Researcher: This site on a YheO domain protein from Ilyobacter mixes aromatic and aliphatic side chains with charged ones, so a binder must cover greasy surface without stranding polar groups.

The target is: MNTRLKPYIQIVEFLGKVLGKNFEIILHDLENLDGSIIASANSTRKIGDSFWGPISSISDRISNNQLDFEQDYIINYDGFSKAGKPVKFSTFFIKDENNKTIGLLGINADYSDLEIIKEKVDSLLNFDMMGKSENKDLDSIEIIASNIIDNTINEFKDKNPEMSLDRKLKLIEDFNRKGVFLVKGTVQKIAKLLDISEPSIYRYLSKIKDTSE

The starting three-helix minibinder is: SLEEEIRRDLEAFAESLFAIIREELKNEPSRKMASFALRELTEARNAWRSGKLSDKGFLYILIIIQRMLQYD

Modelled complex:
Amino acid sequence: MNTRLKPYIQIVEFLGKVLGKNFEIILHDLENLDGSIIASANSTRKIGDSFWGPISSISDRISNNQLDFEQDYIINYDGFSKAGKPVKFSTFFIKDENNKTIGLLGINADYSDLEIIKEKVDSLLNFDMMGKSENKDLDSIEIIASNIIDNTINEFKDKNPEMSLDRKLKLIEDFNRKGVFLVKGTVQKIAKLLDISEPSIYRYLSKIKDTSE
Amino acid sequence: SLEEEIRRDLEAFAESLFAIIREELKNEPSRKMASFALRELTEARNAWRSGKLSDKGFLYILIIIQRMLQYD
């Protein structure tokens, strides 16, 4: 354990008690890849659990000052738990006297109760009256996949108005790696946008099933 | 060059997160989270590849998505 992180261990315990059960606090030692978690509060994560997983090259880049974080922290990044509960993710990057990132303090806040309160307020205010209640709709994975397809293809066409077969196949491979084809209707949409047949997509997907990387 | 190596490492990090997201999309309890992560990672990588998002900015988003994928 990097001894410069020792003062933060008690701060994790303190924050966990002050903020309460809806706030998970985790301290990572970035110099110990095999067991980076050195303190946690309100968490199922244990001391000795790893943060970095299989991406050791990124950790090496950070340790060697070849790649670092743009800011000292990011707060309240919107996301979700695996159960679909709204969570805000905050990260503070701990640096030593040489401005080297040595630790990561994470705070994950479950906002489920606040979302319920917000929904009750919206209901009492009758927001459905204006026809502008449209917002990001998290209920339809098909809409999300469709937007990914449109944005990716349109961005590609902006740089290369004519799209060769080789480029079309590379896009199909990229969509497959991203899991886009797991969503209903995406084969038909991509076939239309790339001006190729659906059977051609299925043949290529069968061919790349066993990636030879 | 060092810059090319760093960008290769960032691509590999993103691909490892896409693989995790793909597995989470098969798991109905986590499908909402996984769909959101898919959108965020895709948008971030597109912005990064087009030059609108720096290497450091992309790293921030990769770390946050990894933390979301690890959150119970």

Modeller: Every structure and outcome here is computed, and none rests on a binding measurement. Edits are always in the binder, and their contact partners belong to the target.

Researcher: What does Y60->S do in helix 3?

Modeller: Y60 lies against target F69, E70, I74 and F93, hydrogen-bonding to the E70 and Q71 backbone. The edit is expected to help, and this variant becomes the running best. Serine keeps the E70 backbone bond, so a smaller polar group may fit more easily.

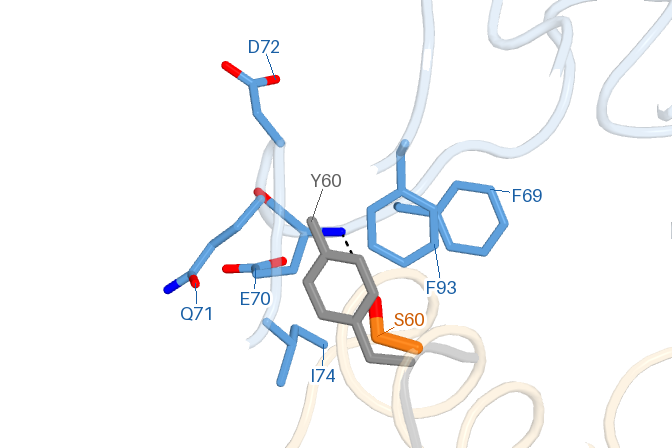
Y60->S beside target F69, E70 and I74, with the old side chain gray, the new orange and target residues blue. Each close-up shows one of several predicted models, with close polar atoms joined by dashes; a bond that most other predictions lack is treated as absent in the text.

Researcher: With S60 carried forward, what about D9->P and R39->H?

Modeller: D9 in helix 1 forms a salt bridge with target R61, and R39 in helix 2 touches I144. The pair is computed to be strongly unfavorable, leaving no reliable pose. Proline may disrupt both helix and bridge, though neither edit is isolated.

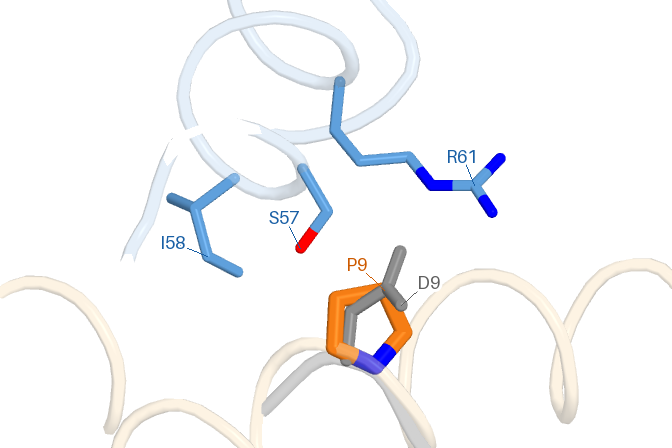
D9->P overlaid on the earlier pose, near target S57, I58 and R61.

Researcher: And L10->V with Y71->F?

Modeller: L10 in helix 1 meets target I58 and L67, while Y71 in the tail rests among E24, S81, V87, F89 and N108. This variant badly underperforms in silico, and its placement is uncertain. The shorter aliphatic chain or the missing hydroxyl could be responsible.

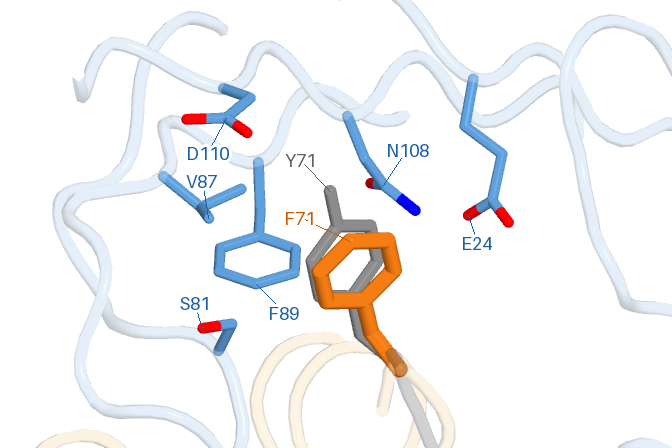
Y71->F overlaid on the earlier pose, near target E24, F89 and N108.

Researcher: How does E40->P fare?

Modeller: E40 in helix 2 hydrogen-bonds to target Y77. Proline is expected to hurt greatly. No dependable pose emerges, plausibly because that bond disappears and the helix is strained.

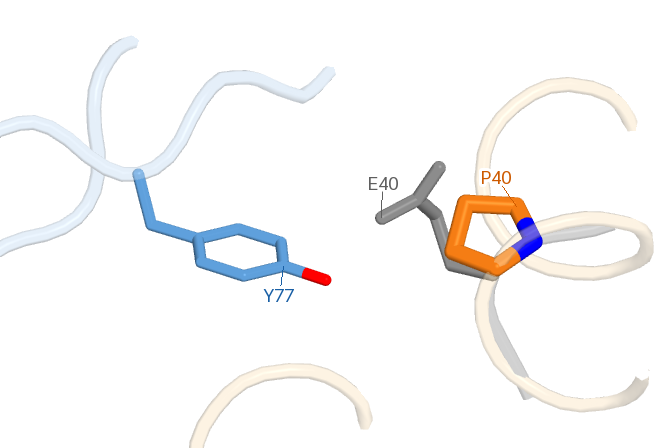
E40->P overlaid on the earlier pose, near target Y77.

Researcher: What about P29->E, at the start of helix 2?

Modeller: P29 only grazes target K82, A83 and G84. The edit is computed to be highly unfavorable, with no trustworthy placement. Such light contacts do not explain the result.

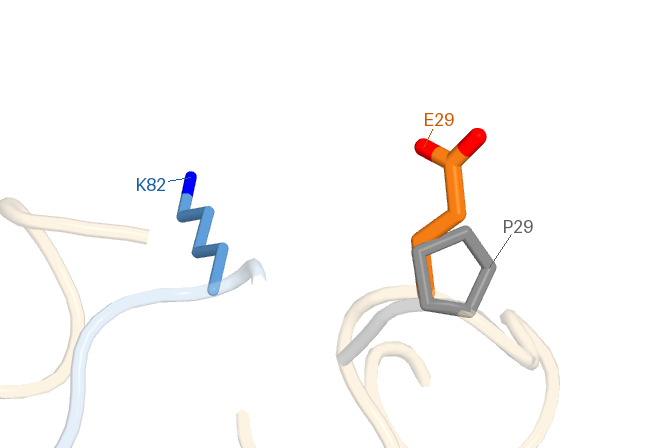
P29->E overlaid on the earlier pose, near target K82.

Researcher: Suppose R22->P comes with R45->L?

Modeller: R22 in helix 1 contacts target G179 and L182. R45 in helix 2 pairs with D174 and sits near the like-charged K178. Together the edits are expected to hurt severely, and the pose is unresolved. A distorted helix or a lost salt bridge could account for that.

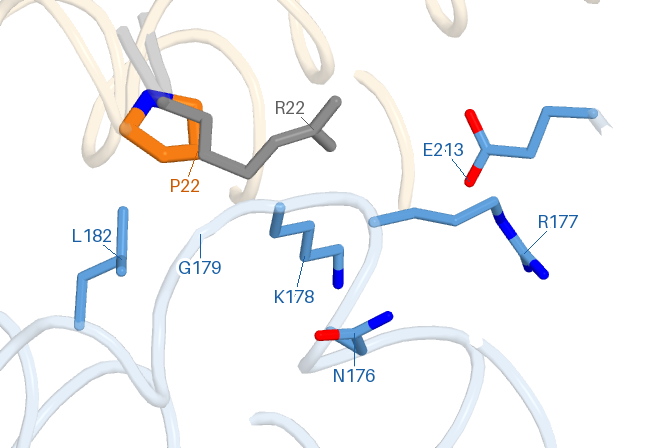
R22->P overlaid on the earlier pose, near target G179 and L182.

Researcher: What follows from F13->A and K56->W?

Modeller: F13 in helix 1 covers target I55 and I58, and K56 in helix 3 runs along D68, F69 and E70. In silico, the variant underperforms by a wide margin and cannot be placed reliably. It may miss the hydrophobic ring, the positive charge beside acidic residues, or both.

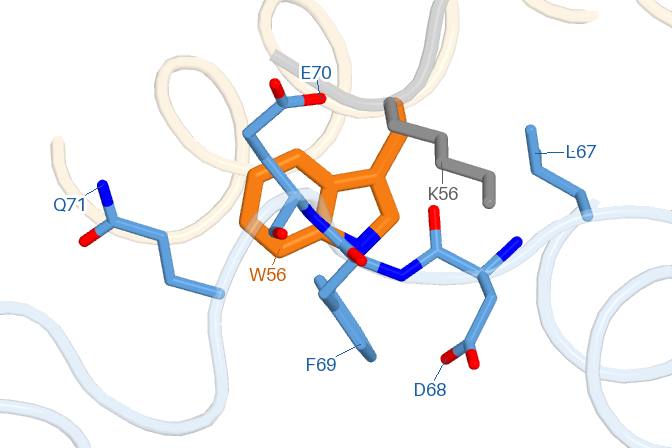
K56->W overlaid on the earlier pose, near target D68, F69 and E70.

Researcher: What does E40->R do?

Modeller: It replaces the glutamate that bonds to target Y77, and is computed to be very unfavorable. R40 finds no lasting partner, and the pose shifts. Binder S54 loses its bond to target E70, and binder I63 leaves F51 and W52. Both replacements at position 40 suggest that the Y77 bond helps position the binder.

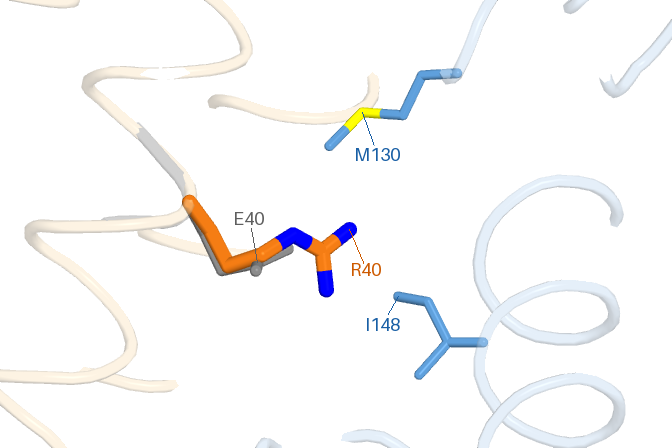
E40->R near target M130 and I148, with the old binder overlaid on the new pose.

Researcher: And R31->Q with L59->F?

Modeller: R31 in helix 2 brushes target I141, while L59 in helix 3 nestles against I62, L67 and F69. This combination is expected to hurt. Q31 has no stable contact, and F59 keeps L67 and F69 but loses I62. The pose moves, separating binder L10 from target I58. The ring may fit poorly, although the edits cannot be separated.

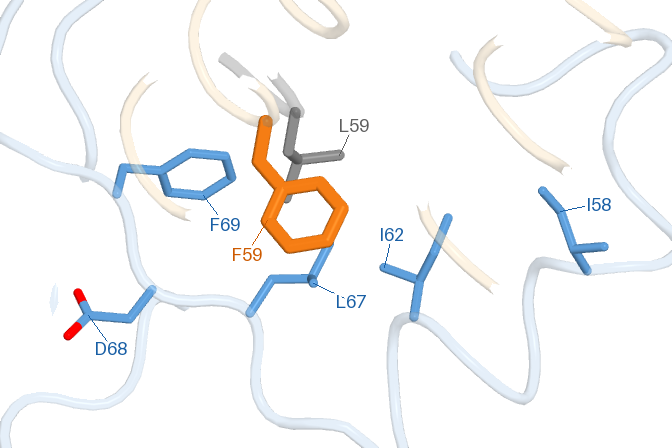
L59->F beside target I62, L67 and F69.

Researcher: How about F18->H plus K32->D?

Modeller: F18 in helix 1 leans on target K178, and K32 in helix 2 on F80. The variant underperforms heavily in silico, with no clear pose. Each original contact pairs a ring with a lysine, packing that these edits may weaken.

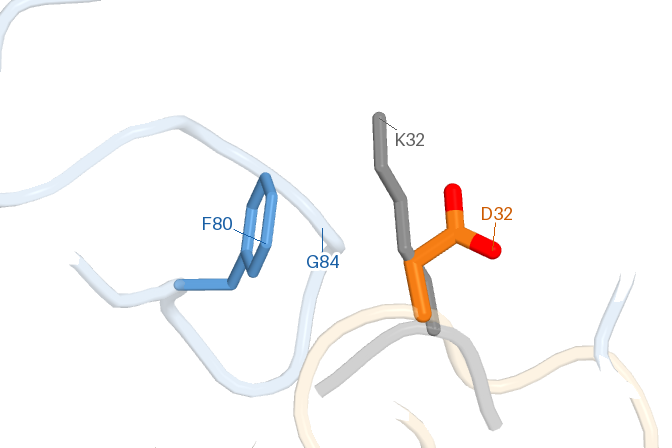
K32->D overlaid on the earlier pose, near target F80 and G84.

Researcher: What happens with M68->F?

Modeller: M68 in helix 3 touches target G79 and F89. The edit is computed to be unfavorable. F68 keeps both and adds Y77 and D78, while binder Q70 gains a backbone hydrogen bond with target R45. These gains do not explain the outcome, though flexible methionine may fit more comfortably.

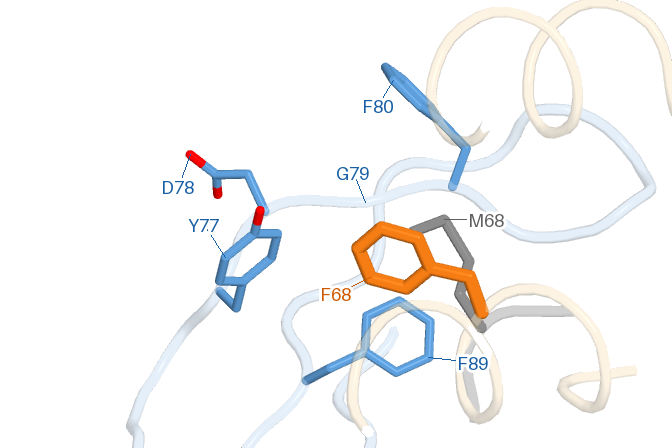
M68->F beside target Y77, D78, G79 and F89.

Researcher: And K56->Q alone?

Modeller: K56 lies along target D68, F69 and E70. Glutamine is expected to hurt substantially, and the placement becomes unreliable. Like tryptophan, it removes the positive charge, which suggests that this acidic loop prefers a cation.

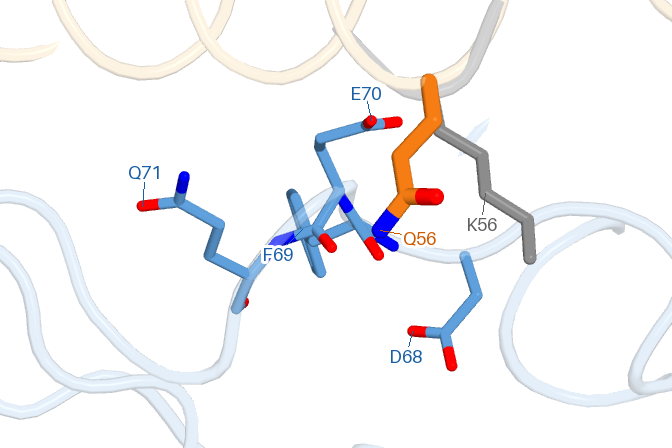
K56->Q overlaid on the earlier pose, near target D68, F69 and E70.

Researcher: What if P29->E comes with R67->Q?

Modeller: P29 skims target K82, A83 and G84. R67 in helix 3 contacts F51 and G106, and hydrogen-bonds to T91, N108 and the S90 backbone. The variant outperforms in silico and becomes the running best. E29 brushes K82 and A83, and Q67 retains only F51. Binder D9 gains a hydrogen bond to target S57, and binder F13 reaches W52.

Since P29->E alone fares so poorly, R67->Q makes the difference when E29 is present. Perhaps burying arginine's charge costs more than its hydrogen bonds repay.

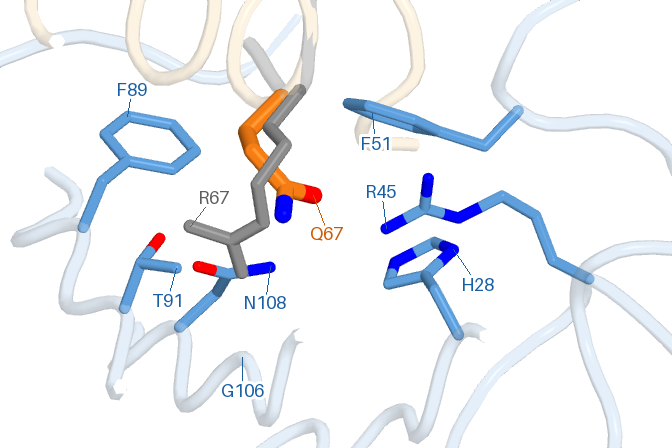
R67->Q beside target F51, T91 and N108.

Researcher: Keeping E29, S60 and Q67, what do I6->E and Q70->E do?

Modeller: I6 in helix 1 meets target Q66 and L67. Q70 in helix 3 rests against R45 and F51, hydrogen-bonding to the former and to the latter's backbone. The pair is computed to be unfavorable. E6 contacts R61 instead, and E70 scarcely reaches R45. Binder S60 gains I74, but binder L2, D9 and K26 lose interactions with Q66, S57 and L182, respectively. Glutamate may substitute poorly for a hydrophobic group, a hydrogen-bond donor, or both.

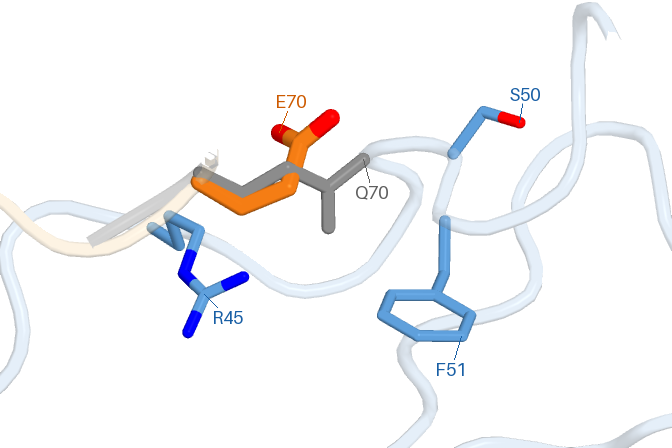
Q70->E beside target R45, S50 and F51.

Researcher: What about S60->D with L62->G, both in helix 3?

Modeller: S60 now only grazes target F69, E70 and I74, and L62 has no consistent partner. The variant performs about as well as the running best in silico and is not kept. D60 sits closer to those residues and bonds to the E70 and Q71 backbone, while G62 stays unengaged. Helix 1 gains contacts with target R61 and P54 but loses its S57 bond, W52 contact and R177 salt bridge. Repulsion from E70 or glycine's flexibility may offset the gains.

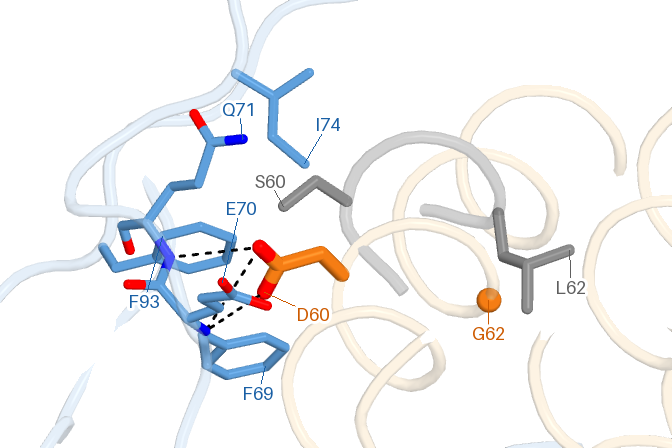
S60->D and L62->G, with target F69, E70, Q71 and I74.

Researcher: And L38->Y?

Modeller: L38 in helix 2 touches target I148 and K178. The edit is computed to be roughly neutral and is not carried forward. Y38 holds no steady contact, and helix 1 rearranges much as in the preceding variant, with D9 now making a backbone bond to target S57. The leucine's packing therefore seems dispensable.

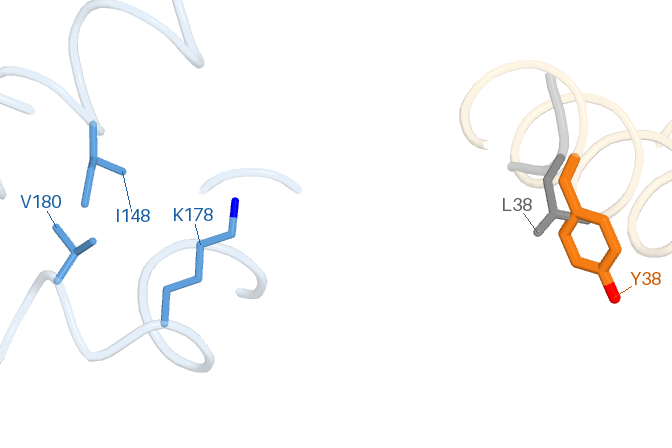
L38->Y with target I148, K178 and V180.

Researcher: Which design is best overall?

Modeller: The one carrying P29->E, Y60->S and R67->Q outperforms the start in silico and has a confidently predicted interface.

Its sequence is: SLEEEIRRDLEAFAESLFAIIREELKNEESRKMASFALRELTEARNAWRSGKLSDKGFLSILIIIQQMLQYD

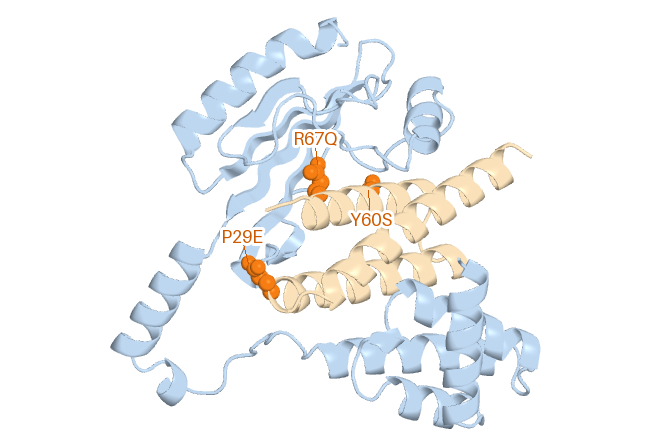
The final complex, with the target pale blue, the binder pale orange and side chains that differ from the start as orange spheres.

Researcher: What does this target want from a binder?

Modeller: The predictions favor hydrophobic binder residues L10, F13, L59 and I63 over the target patch around W52, I58, L67 and F69, with M68 and Y71 against F89. Of these, only M68 is edited alone, and methionine is preferred to phenylalanine.

Among polar positions, single edits support glutamate at 40 facing target Y77, lysine at 56 beside the acidic loop, and serine over tyrosine at 60. Glutamine is favored over arginine at 67, at least alongside E29, while position 38 appears tolerant.

The predictions argue against removing the charge at 56, reversing it at 40, introducing E29 without Q67, or putting proline inside a helix. Less certainly, because those edits come in pairs, they also discourage acids at 6, 32 and 70. Extra contacts alone are no reason to choose a bulkier side chain.